# Mutations in a minibinder against a UPAR/Ly6 domain protein

The surface covered by the binder lay on a UPAR/Ly6 domain-containing protein from placental mammals. It consisted of strands bearing aromatic and aliphatic side chains, bordered by loops that mixed hydrophobic and charged residues. The binder was a helical minibinder of 93 residues. All the complexes described here were modelled, and the outcomes were predicted from them rather than measured.

Target sequence: MCYKCKKYHLGICYEGMRSCTLKYHQTCAVENIYLLTGKGRSMYFYSKLSCMTNCEDINFLSFEKRTELICCKHKNYCNLPEGV

Starting binder sequence: SKDRLARESRELIREIRGKIEELKRVPRPSPLLQEAIDFMEDALTTVAGHIAGVEADPSLSDDEKESRLAKIKEMLEHVLLMADHFVEAQRRQ

Co-folded model of the target and the binder:
């Protein structure tokens, strides 16, 4: 069981926190999304919480965003973002 | 006090909404700008409901209401920073 939320921001899930059950090759996942604001700085945007297939702990960049993907499986509902 | 925090939170909502309306007037917004507008609108709708819900909840003490409203205000301050970022970015293009 993992948290499921499309828009998680500072302790609130805007559509209401739900859960999902892990399926084949899934773990709990957090996608922490940051806006790139220039001069090497970033601003936290929001997070997505899900059950994710083939999740890996990585950071990736897109235009003006950075996404930090964090995977966990050590316990139910382990995918709560830092600082909550 | 809880009443001050609720008032300040609603003032923040009005300020953020004004900035969102300014951003909506940008022609052909980037995908990122559109995503930010959609996010901020959802945040304001959700938070306005939560403020009212906290105010009306008879199971919460005044101290508990104050604590919850302080966290809501903090979240709204973060949304305002985000709105300001995009307004400034649009003015620089």

The target's strands presented L35, T37, M43, Y44, F45, Y46 and K65, while its loops supplied K7, H9, L10, I12, Y14, E15 and E64. The binder met this surface with its second and third helices. Each design below was made from the working design, meaning the best one so far, and was compared with it.

1. Between the starting binder and the variant with E35G in helix 2 and H85F in helix 3, the better predicted binder was the starting one. Binder E35 had rested against target F45, hydrogen-bonded to Y46 and formed a salt bridge with K65, and glycine kept none of this. Binder H85 had lain against target T37 and M43, whereas F85 met I12 and Y14 because the binder had adopted a different pose. Either mutation could have caused that shift.

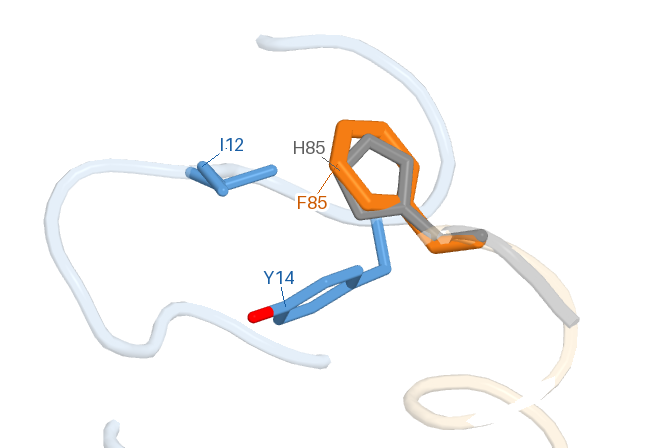
H85F is shown with the old binder laid onto the new pose, the old side chain in gray, the new one in orange and target I12 and Y14 in blue. Here and below, any dashes link polar atoms that lie close in one sampled model; the text goes by what most predictions agree on, which may be fewer bonds.

2. Given V47R in helix 2, the model expected essentially unaltered binding. Valine had made no consistent contact with the target, and the longer arginine only grazed H9, I12 and Y14 in the target's loop. Binder E35 also settled against target Y46, and binder H85 against target L35, without evident benefit. The mutation was not kept.

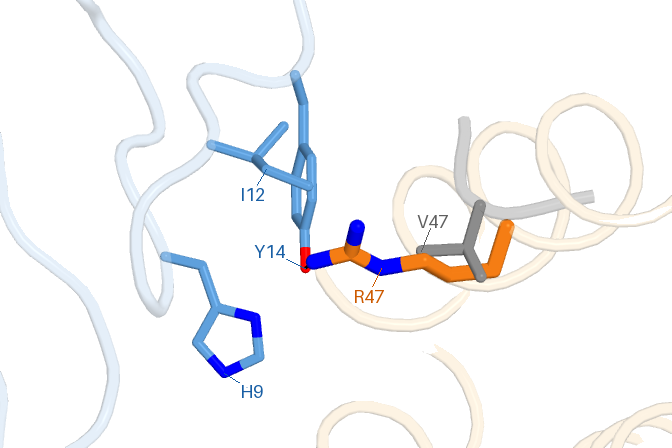
V47R is shown beside target H9, I12 and Y14.

3. When H85E was introduced, the predicted complex was weaker. Glutamate touched target T37 and M43 just as histidine had, although binder M75 lost contact with target I12. A carboxylate is costly to withdraw from water, and neither neighbour offered a positive charge in return, which may explain why the same contacts were worth less. Histidine stayed.

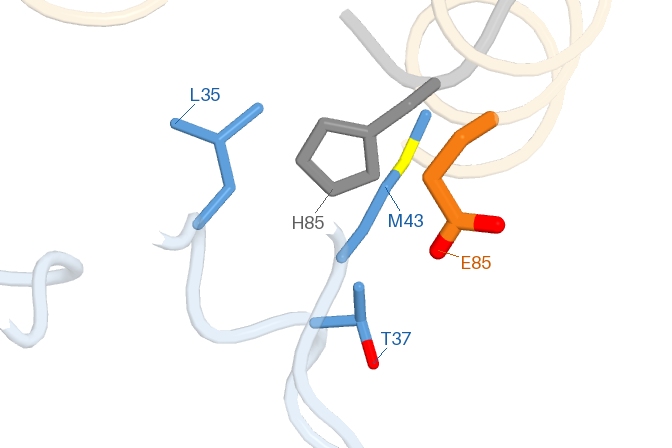
H85E is shown with target L35, T37 and M43.

4. According to the structural model, L32S in helix 2 decreased binding. Leucine had nestled against target L35, E64 and K65, while serine made only a hydrogen bond to E64. Binder H50 and M75 also parted from target I12. The new hydrogen bond probably could not repay the loss of nonpolar surface, since water competes well for such bonds. Leucine was retained.

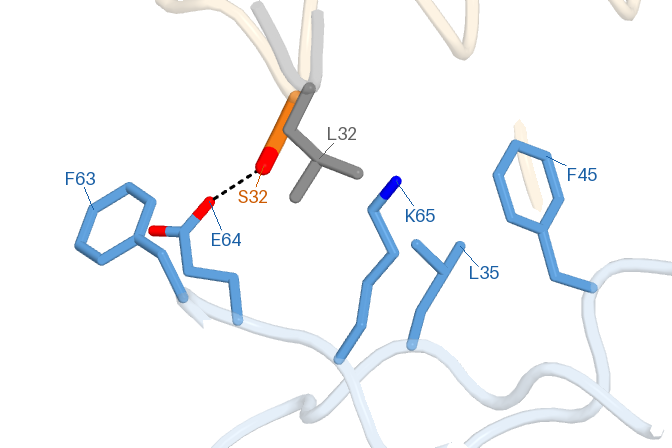
L32S is shown among target L35, F45, F63, E64 and K65.

5. With F86A in place in helix 3, the binder was predicted to bind far worse. The phenyl ring had leaned on target L35, but alanine had no lasting contact with the target, and binder M75 again lost target I12. The size of the penalty suggested that covering L35 mattered greatly, although the ring may also have supported the binder's own helices. F86 remained.

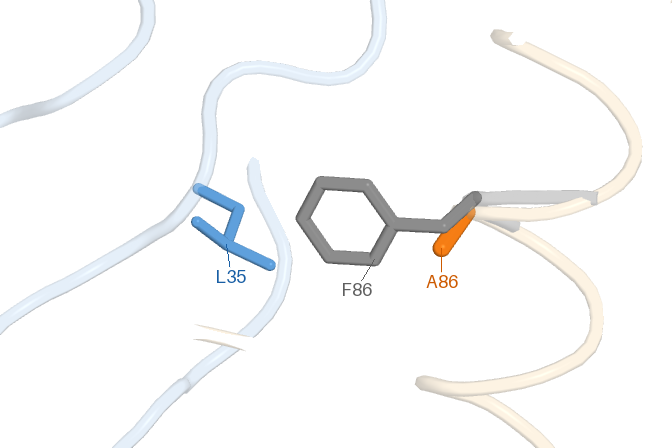
F86A is shown next to target L35.

6. The binder bearing D38E in helix 2 was expected to hold the target about as well as the working design. Both aspartate and glutamate merely brushed target K7. An extra methylene group preserved the charge and added no interaction, as would be expected at the rim of an interface. The starting binder was still the working design.

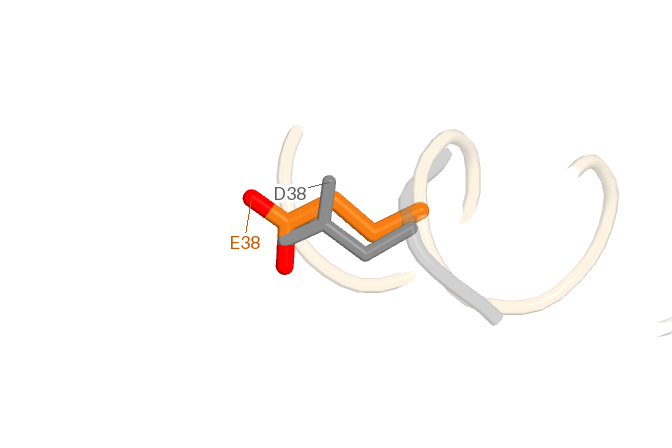
D38E is shown with no target residue near enough to be drawn.

7. Of the working design and the variant with A43R in helix 2 and L81F in helix 3, the better predicted binder was the working design, by far. Binder A43 had sat against target Y14, whereas arginine reached H9 and I12 and hydrogen-bonded to the I12 backbone. F81 turned a glancing contact with target M43 into a firm one. However, binder F39 and T46 both lost target Y14, and binder D42 gave up its salt bridge with target K7 while moving against Y14. The arginine may have crowded this arrangement, but neither mutation was tested alone.

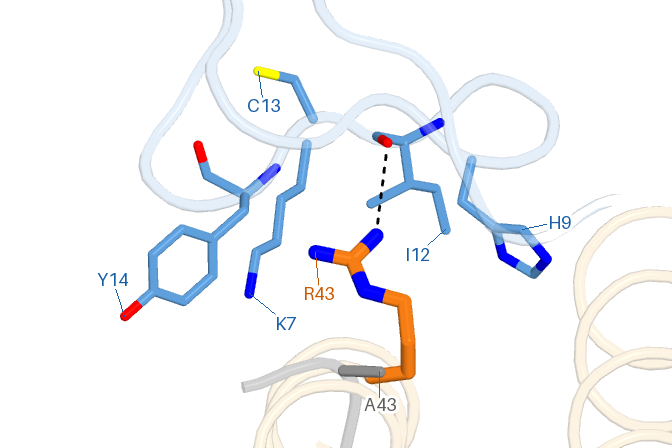
A43R is shown with target K7, H9, I12, C13 and Y14.

8. Given E35S and A36L together in helix 2, the model expected diminished binding. Serine scarcely reached target F45 and lost the glutamate's bonds to Y46 and K65. Leucine pressed against F45, which alanine had only skimmed, while binder H50 and M75 lost target I12. Added hydrophobic contact apparently did not make up for these losses, and the pair was dropped.

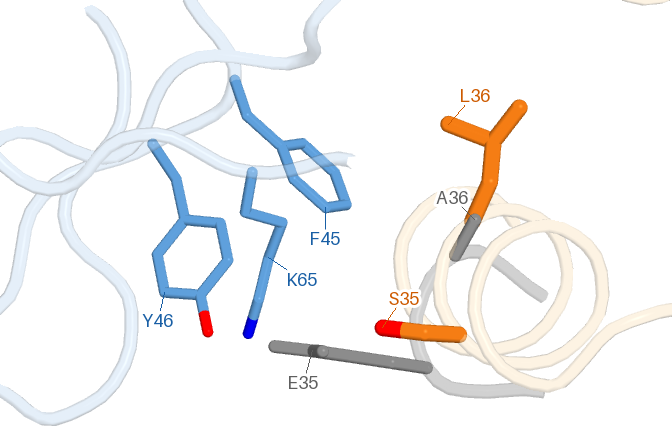
E35S and A36L are shown beside target F45, Y46 and K65.

9. When V47R and H50M were introduced in helix 2, the predicted complex was tighter. Unlike valine, R47 engaged the target loop, lying against I12 and hydrogen-bonding to Y14 and the backbone of H9. M50 touched target I12 as histidine had, and binder M75 lost target H9 and I12. Because V47R alone had been neutral, H50M made the difference, either directly or by helping the arginine, one helical turn away, settle onto the loop. Both mutations entered the working design.

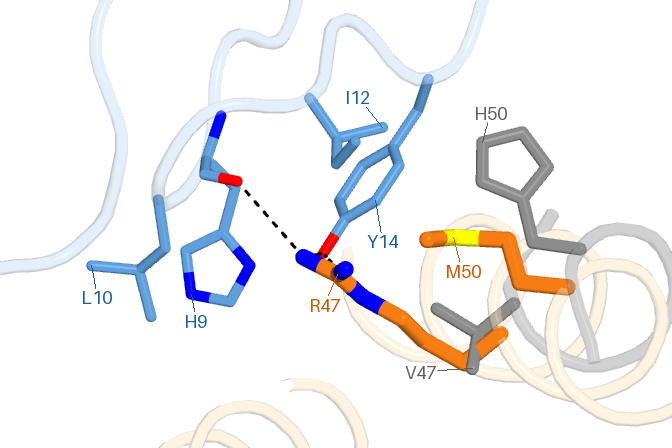
V47R and H50M are shown with target H9, L10, I12 and Y14.

10. According to the model, H78F in helix 3 greatly decreased binding. Histidine had contacted target H9, L10 and Y44, hydrogen-bonding to H9 and the Y44 backbone. Phenylalanine still touched H9 and Y44 but could form neither bond, and binder R47 lost its bond to the H9 backbone too. The site seemed to need the ring nitrogens of histidine, which linked a target loop to a strand. H78 was kept.

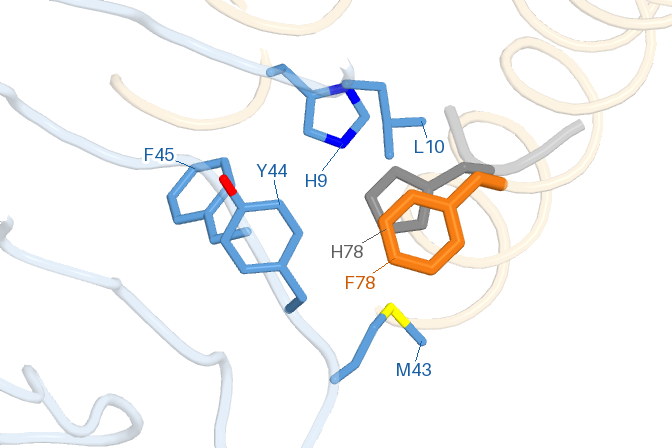
H78F is shown among target H9, L10, M43, Y44 and F45.

11. With M75I and M82Q in place in helix 3, the binder was predicted to bind better. Isoleucine maintained the methionine's contact with target L10. Q82 stayed against target F45, added M43 and hydrogen-bonded to the backbone of Y44 and F45. An amide can both donate and accept hydrogen bonds, which suits an exposed strand backbone. That was a plausible source of the gain, though M75I could have contributed. Both were carried forward.

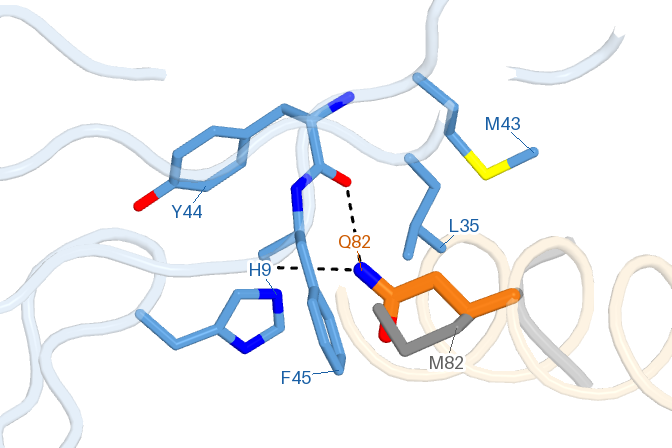
M82Q is shown with target H9, L35, M43, Y44 and F45.

12. The binder bearing A43Y and H78N was expected to hold the target far worse than the working design. It could not be placed reliably on the target, so its new contacts were unknown. Tyrosine may have been too bulky where A43 met target Y14, and asparagine may have been too short to reproduce the bonds from H78 to target H9 and Y44. Neither mutation was kept.

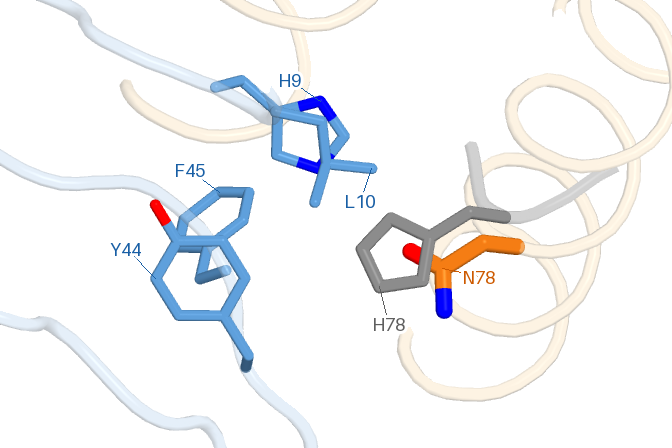
H78N is shown with target H9, L10, Y44 and F45.

13. Between the working design and the variant with E35Q and Q82M, the prediction strongly favored the working design. Q35 preserved the contacts with target F45 and Y46, including the hydrogen bond, but lost the salt bridge to K65. Restoring methionine at binder position 82 kept contact with target F45 but removed the backbone bonds. Each mutation thus took away a polar interaction, and their shares of the penalty could not be separated.

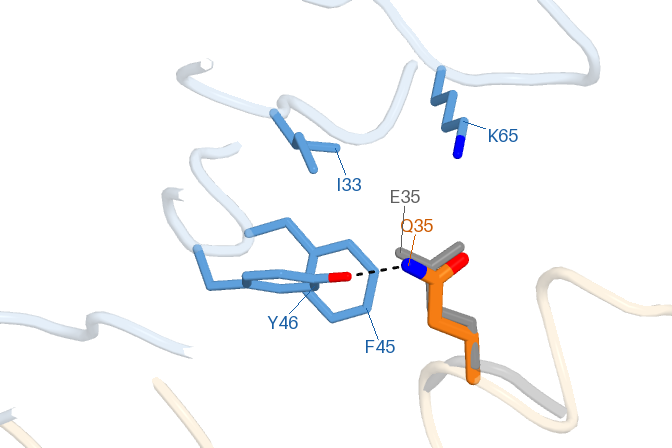
E35Q is shown beside target I33, F45, Y46 and K65.

14. Given F39N in helix 2, the model expected sharply diminished binding. The phenyl ring had occupied a central site among target K7, H9, Y14, F45 and Y46. With asparagine there, no dependable binding arrangement emerged. A small polar side chain probably left this largely aromatic site unfilled, removing an anchor between the loop and the strands. F39 stayed.

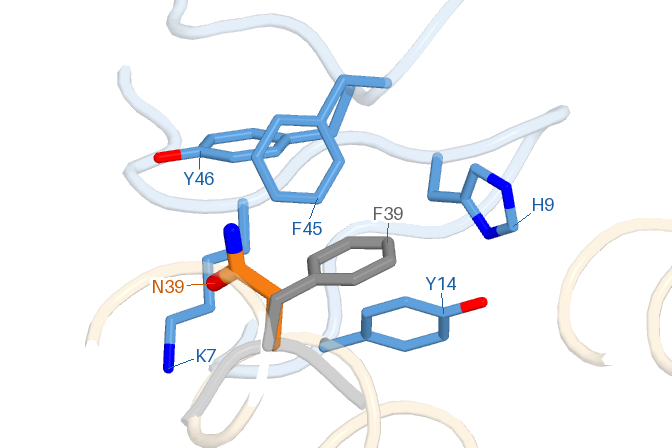
F39N is shown with the variant laid onto the earlier design's pose, among target K7, H9, Y14, F45 and Y46.

15. When E35I and T46M were introduced in helix 2, the predicted complex was weaker. Isoleucine still touched target Y46 but lost the hydrogen bond to it, along with the F45 contact and the K65 salt bridge. M46 rested on target Y14 as threonine had, while binder F39 and D42 lost their packing against target K7. The larger visible change was at position 35, but either mutation could have contributed, and both were discarded.

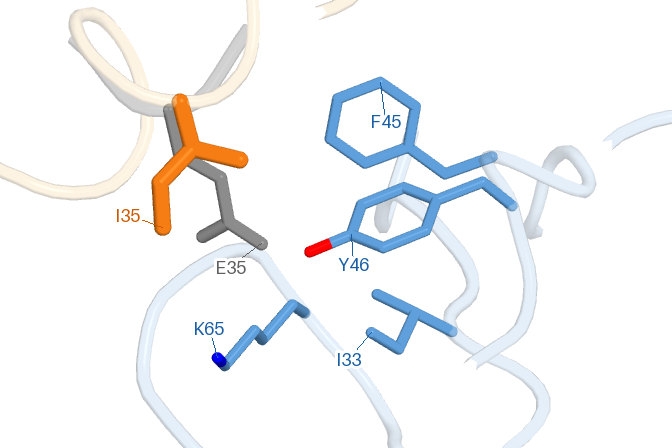
E35I is shown with target I33, F45, Y46 and K65.

16. According to the structural model, D38W and H85W together decreased binding. W38 lay against target K7, which aspartate had hardly reached, and its backbone hydrogen-bonded to that residue. W85 kept the histidine's contacts with target L35 and T37, spread onto L36, M43 and E64, and bonded to the L36 backbone. Meanwhile, binder A36 lost target F45 and binder F39 lost target K7. The contacts did not readily explain the result, a reminder that a broader footprint need not be a better one. The working design stood.

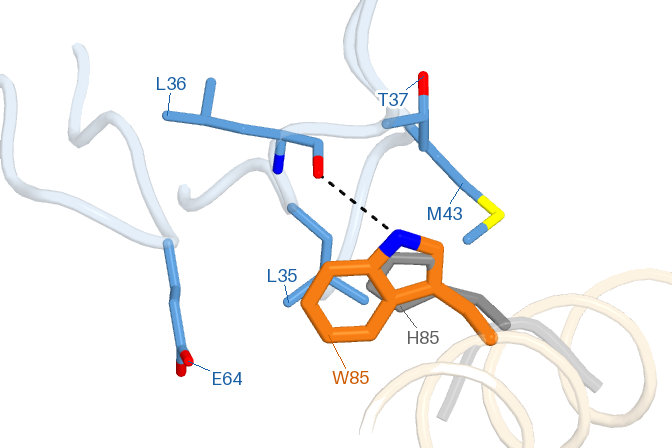
H85W is shown among target L35, L36, T37, M43 and E64.

17. With I75A in place in helix 3, the binder was predicted to bind far better. Alanine still touched target L10, and binder R47 gained a hydrogen bond to the L10 backbone, although binder Q82 lost contact with target M43. The smaller side chain may have given the loop and the arginine room to fit together. Alanine also favors a helix more than the branched isoleucine does. The mutation joined the working design.

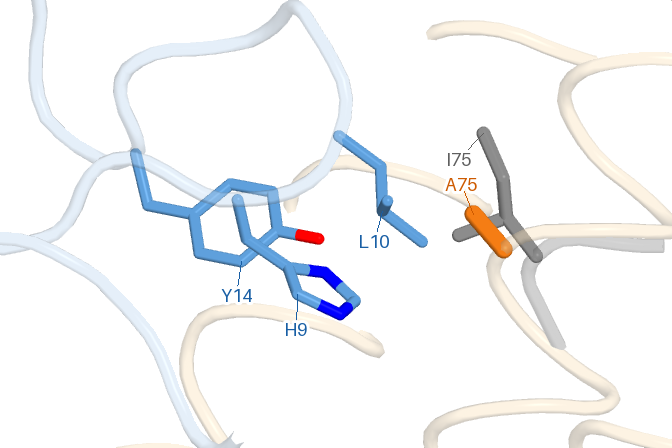
I75A is shown beside target H9, L10 and Y14.

18. The binder bearing E35D and T46D was expected to hold the target about as well as the working design. The shorter D35 kept its contact and hydrogen bond with target Y46 but lost F45 and the K65 salt bridge. D46 remained against target Y14 and added a hydrogen bond to the E15 backbone. Gains and losses may have cancelled, or a negative charge at position 35 may have sufficed without a direct salt bridge. The pair was not adopted.

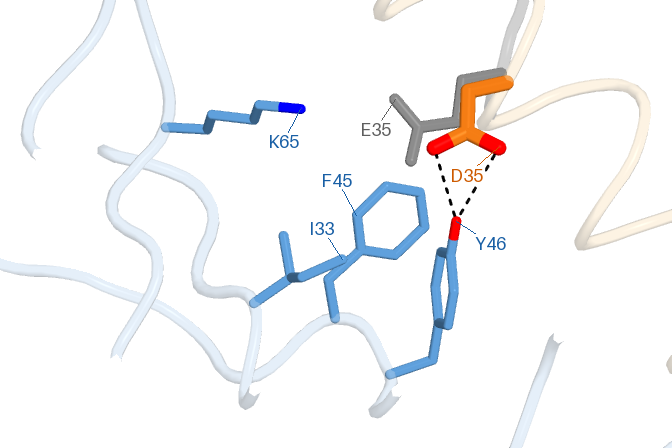
E35D is shown with target I33, F45, Y46 and K65.

The best of the series was design 17, which differed from the start by V47R, H50M, M75A and M82Q. It was predicted to bind far better than the starting binder, and its interface was modelled with confidence.

Final binder sequence: SKDRLARESRELIREIRGKIEELKRVPRPSPLLQEAIDFMEDALTTRAGMIAGVEADPSLSDDEKESRLAKIKEALEHVLLQADHFVEAQRRQ

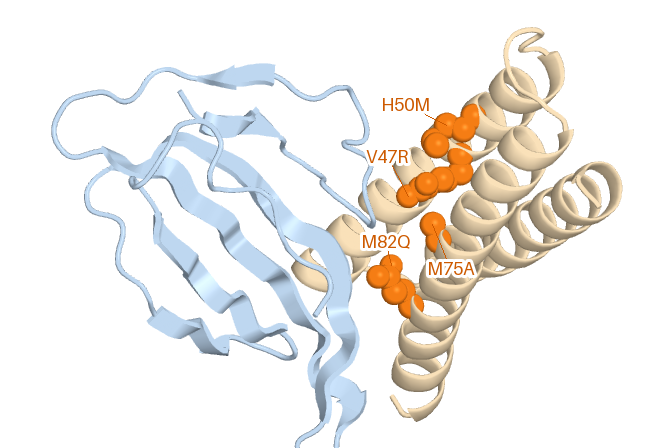
The whole final complex is shown with the target in pale blue, the binder in pale orange and the side chains that differ from the start as orange spheres.

Against this target, the predictions favored hydrophobic anchors combined with well-placed hydrogen bonds. The anchors were an aromatic F39 between the target's loop and strands, and the large nonpolar L32 and F86 over target L35. The hydrogen bonds often went to the target's backbone: binder H78 bridged H9 and Y44, Q82 met the strand at Y44 and F45, and R47, when accompanied by M50, held the loop at H9, L10 and Y14. The favored designs also had an acidic residue at binder position 35, histidine at 85, and alanine at 43 and 75, though the evidence for positions 35, 43 and 82 came only from paired mutations.

The predictions argued against shrinking the anchors, removing the hydrogen-bonding groups of H78 or placing an acid at position 85. Designs with bulkier residues at 43 or 85 also fared poorly, even when they added contacts. At position 75, facing target L10, they favored a small side chain over a larger hydrophobic one.